# Binder substitutions against a Rieske domain-containing protein

The target is a Rieske domain-containing protein from unclassified Chloroflexota.

Target sequence: MSLFGKKEEKEPDRADGFVRIARLKDIRPGVIREASAGKTKLSLTNIGGNYYAFAANCPHQGWPLWSGDMKGELVRCYLHRWQFNVRTGENVAPGVPVCLPTYPVMVEGEYLLVNVEKNNPAS

Starting minibinder: SYKEEILNIAREKVKKLQKYDDAAKRNHKLLLKHIKEMNDQEAIELLDHVVKKYKIRYAQEEEPKYKEGYKVLEEIEKEVKKVKERYERENQ

Every structure and binding outcome here is computed, not measured.

## H34L

H34L leaves the design a weaker predicted binder. In the starting design, the first template, H34 on helix 2 rests against target W63 and L79. With leucine there, no reliable bound arrangement emerges, so the contacts cannot explain the loss.

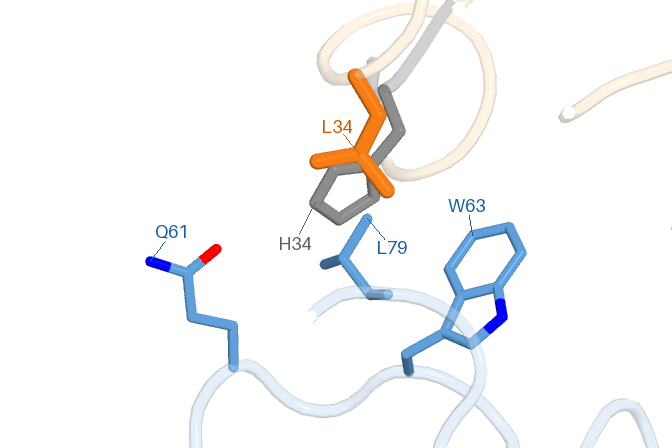
H34L beside target Q61, W63 and L79, with the old side chain gray, the new one orange and target residues blue. Dashes in these pictures mark polar contacts in a single prediction; the text goes by what most predictions agree on, which may be fewer bonds.

## R57I

The R57I variant's predicted grip on the target is tighter than before. R57, on helix 3, only grazes target W66. Isoleucine lies against target F4 and R33, and neighboring binder I56 picks up target V31. A branched hydrocarbon may suit this partly nonpolar patch. This variant becomes the template.

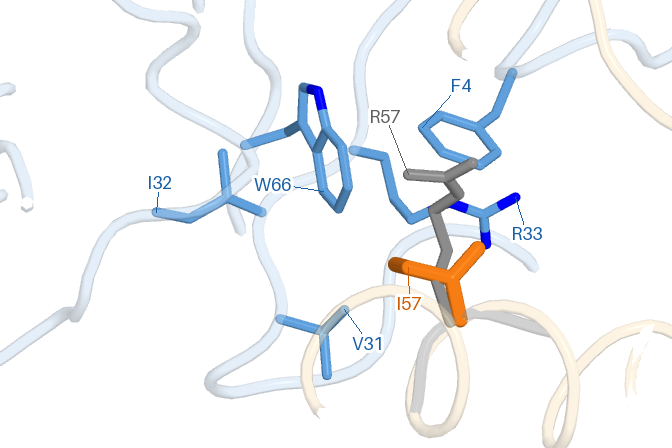
R57I with target F4, V31, I32, R33 and W66.

## H49R

Bottom line on H49R: poorer predicted binding. H49, on helix 3, hydrogen-bonds to the backbone of target S67 and leans on target Y78. Arginine keeps both and adds a salt bridge to target D69. However, binder E45 loses its backbone hydrogen bond to Y78, and binder I56 leaves target V31. These losses may outweigh the new charge pair. H49 stays.

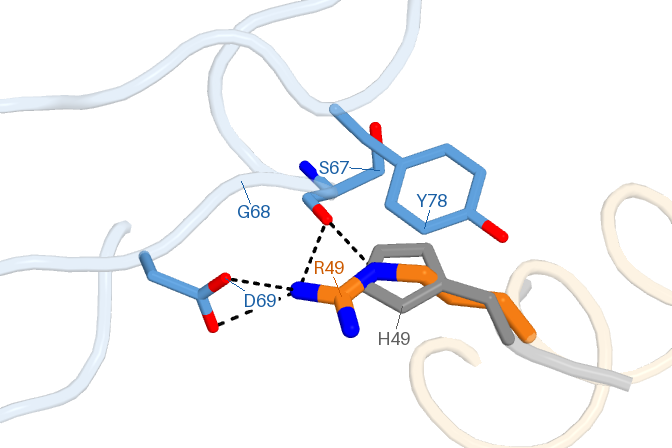
H49R with target S67, G68, D69 and Y78.

## V50M

V50M is strongly favorable for predicted binding. Valine at this helix 3 position reaches only target W63. Methionine extends the contact to target W66 and S67, and binder I57 now meets W66 too. The longer, flexible side chain probably fills space between the tryptophans that valine leaves open. M50 joins I57 in the template.

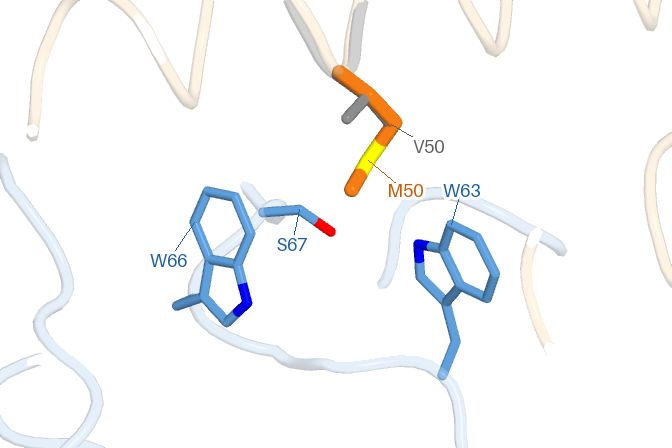
V50M with target W63, W66 and S67.

## K53N

Set against the template, K53N underperforms by a wide margin in the prediction. K53, on helix 3, lies along target W66 and S67, hydrogen-bonds to the G68 backbone and forms a salt bridge with D69. The variant docks differently, with N53 touching target H80 and bonding to its backbone. Short, neutral asparagine seems unable to replace lysine's reach and charge. K53 stays.

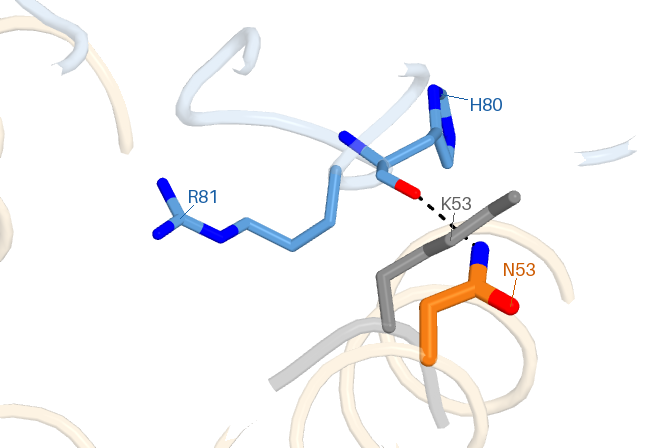
K53N with target H80 and R81, the old binder laid onto the new pose.

## Y66N

Y66N leaves the design a much weaker predicted binder. Binder Y66, on helix 4, only brushes target F4 and K6, and asparagine makes no lasting contact. The wider change is that binder A23, Y54 and I57 all lose target F4. The tyrosine ring may help hold that target loop against the binder despite its light direct contact. It is retained.

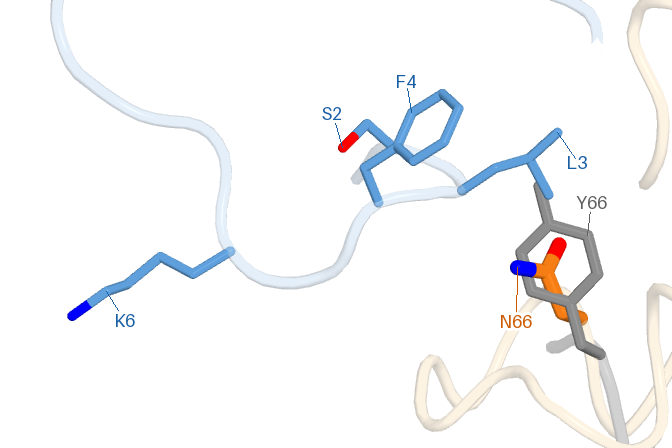
Y66N with target S2, L3, F4 and K6.

## L31N

The L31N variant's modelled grip is far looser than the template's. L31, on helix 2, sits against target W63, whereas asparagine hardly reaches it. A polar amide is probably a poor replacement for leucine's hydrophobic surface beside the indole ring. L31 stays.

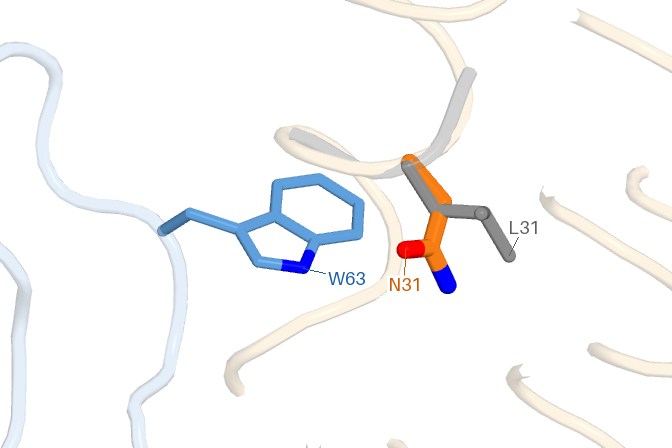
L31N with target W63.

## L30Y

Bottom line on L30Y: reduced predicted binding. L30, also on helix 2, contacts target W63. Tyrosine keeps that contact and adds target G62, but binder I57 loses target W66. The larger ring may nudge the binder out of its best fit. The template keeps leucine.

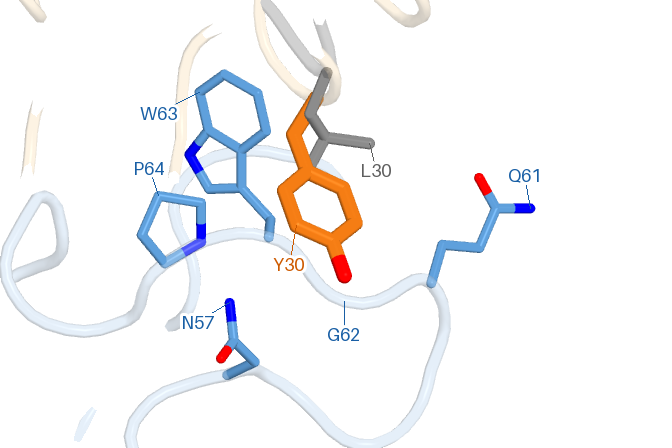
L30Y with target N57, Q61, G62, W63 and P64.

## I57R

I57R has essentially no effect on predicted binding. I57 contacts target F4, R33 and W66, and the restored arginine keeps only W66. Binder A23, Y54 and Y58 also lose F4. The contacts do not explain why this costs so little. Isoleucine's earlier advantage may depend on its surroundings, which now include M50. The template keeps I57.

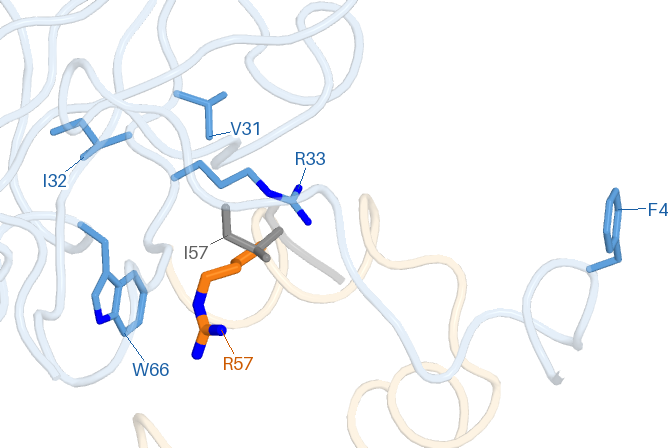
I57R with target F4, V31, I32, R33 and W66.

## K53Y

Compared with the template, K53Y falls far behind in predicted binding. Lysine's contacts with target W66, S67, G68 and D69 give way to a complex too uncertain to interpret. Tyrosine, like asparagine, lacks a positive charge, which suggests that this site favors a flexible chain ending in a cation. K53 stays.

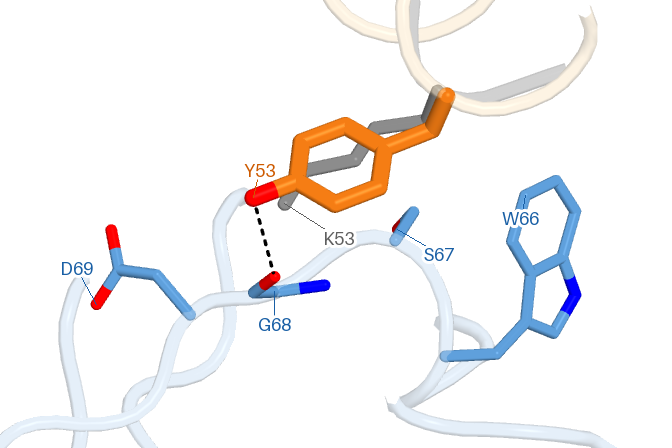
K53Y with target W66, S67, G68 and D69.

## E45I

E45I leaves the design a weaker binder in the model. The backbone of E45, on helix 3, hydrogen-bonds to target Y78, while I45 barely meets that residue. Binder Y54 and Y58 also lose target F4. Because the lost bond involves the main chain, the cause may be a shift in how the helix sits. E45 is kept.

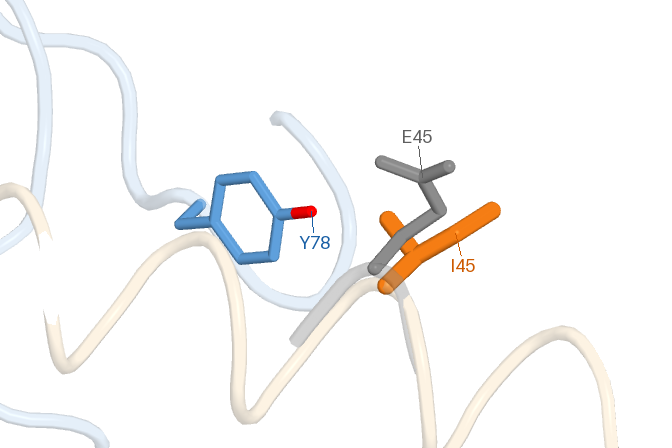
E45I with target Y78.

## A23S

The A23S variant's computed grip is tighter than before. A23, on helix 2, touches target F4. Serine preserves that contact and adds hydrogen bonds to target E34 and W66. Its hydroxyl appears to reach these polar partners with little added bulk. S23 enters the template alongside M50 and I57.

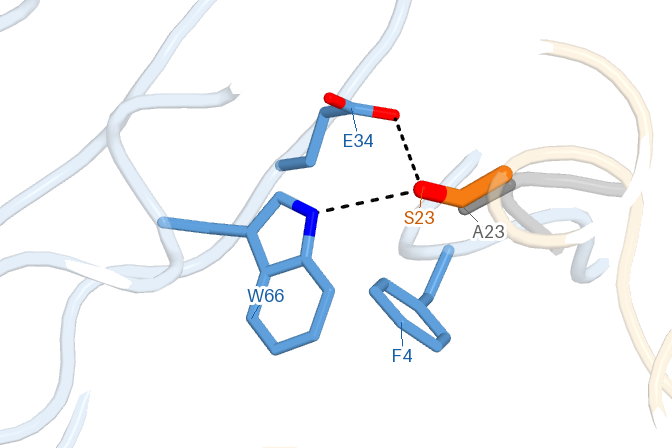
A23S with target F4, E34 and W66.

## H49R on the S23 template

Bottom line on H49R in this background: much poorer predicted binding. Arginine again keeps histidine's contacts with target S67 and Y78 and pairs with D69, now also bonding to the G68 backbone. On helix 2, binder S23 gains a hydrogen bond to target K41 but loses F4 and W66, and binder R26 loses its salt bridge to target E34. In both backgrounds, arginine's local gains seem to come at the expense of fit elsewhere. H49 stays.

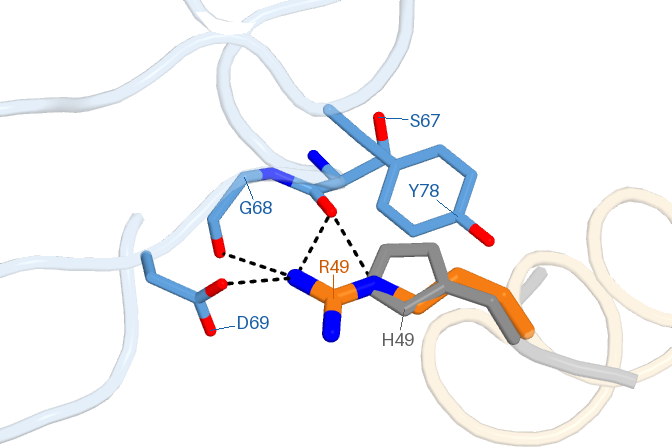
H49R on the S23 template, with target S67, G68, D69 and Y78.

## M50W

M50W is unfavorable for predicted binding. Tryptophan keeps methionine's contacts with target W63, W66 and S67 and adds P64, so the contacts alone do not account for the decline. Taken with valine, the result suggests that the site rewards reach but accommodates a rigid, bulky ring less well. M50 stays.

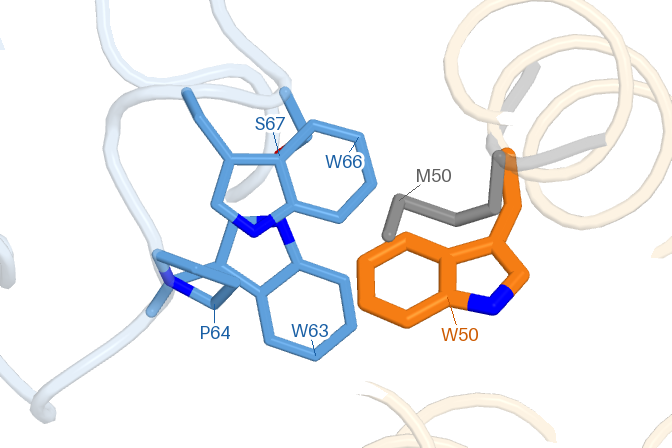
M50W with target W63, P64, W66 and S67.

## L30E

Against the template, L30E underperforms heavily in the prediction. Glutamate still touches target W63, as leucine does, and adds P64. Binder N27 moves from target P64 to W66, binder S23 loses its hydrogen bond to W66, and binder L31 loses W63. A carboxylate is probably costly to bury here and unsettles helix 2. As with tyrosine, extra contact does not compensate, and L30 is kept.

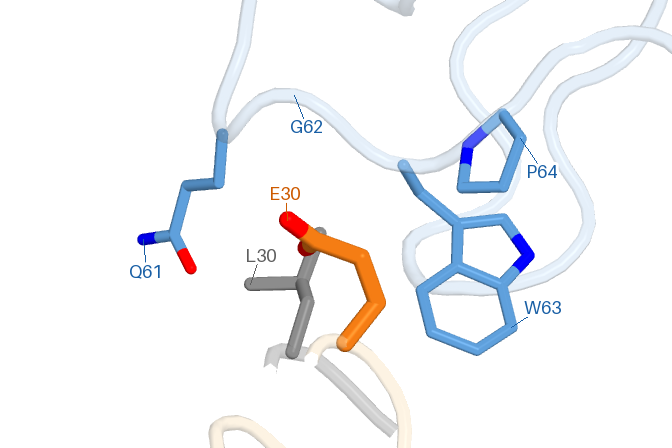
L30E with target Q61, G62, W63 and P64.

## L31K

L31K leaves the design a far weaker predicted binder. Leucine lies against target W63, while the lysine variant yields no dependable binding geometry, so its contacts cannot be read. Together with L31N, this suggests that the position needs a nonpolar side chain. L31 stays.

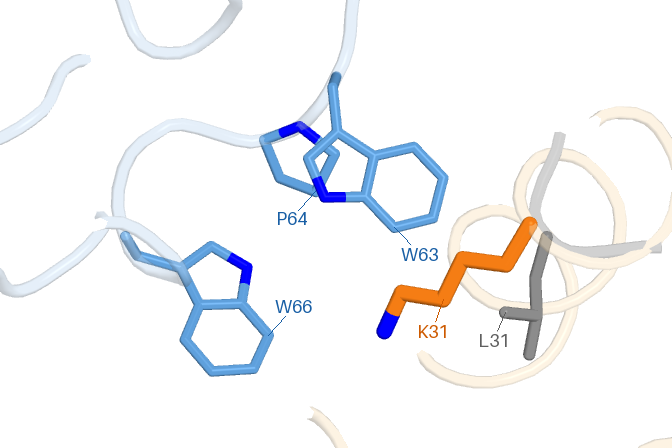
L31K with target W63, P64 and W66, the variant laid onto the earlier design's pose.

## The final design

The best design overall carries A23S, V50M and R57I. It is predicted to bind far better than the starting design, and its interface is modelled with confidence.

Final sequence: SYKEEILNIAREKVKKLQKYDDSAKRNHKLLLKHIKEMNDQEAIELLDHMVKKYKIIYAQEEEPKYKEGYKVLEEIEKEVKKVKERYERENQ

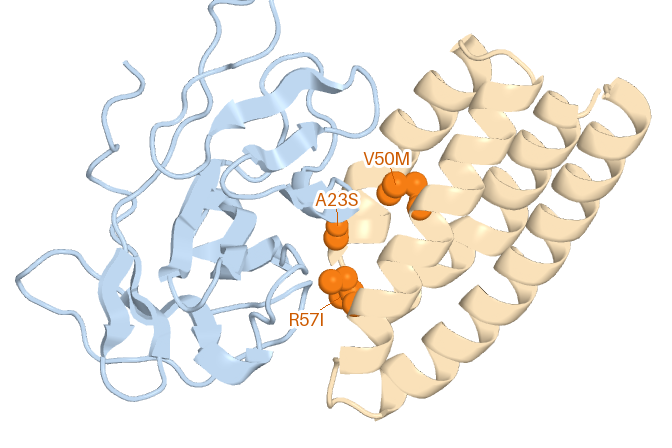
The whole final complex, with the target pale blue, the binder pale orange and the side chains that differ from the start as orange spheres.

## What this target wants from a binder

The predictions favor a largely nonpolar cradle for target W63, formed by binder L30, L31, H34, L46 and M50. Leucine is preferred at 30 and 31, and histidine over leucine at 34. Position 50 does best with flexible methionine, which also reaches target W66 and S67.

Beside this core, the models favor lysine at binder position 53 to span target W66 through D69. They also favor H49 and E45 next to target Y78. A small hydroxyl at binder position 23 suits target E34 and W66.

Target F4 gathers binder D21, S23, Y54, I57 and Y58, and binder Y66 hydrogen-bonds to its backbone in the final model. Tyrosine is strongly preferred over asparagine at 66, whereas isoleucine's advantage at 57 depends on the background. Salt bridges join binder R26 to target E34, binder E61 to target R33, and binder E62 to target R23 and K25, though no variant tests those binder positions.

The predictions argue against polar or charged replacements for binder L30 and L31, large rings at 30 and 50, arginine at 49, and giving up K53 or Y66. An added contact or salt bridge is no guarantee of better predicted binding, especially when contacts elsewhere are lost.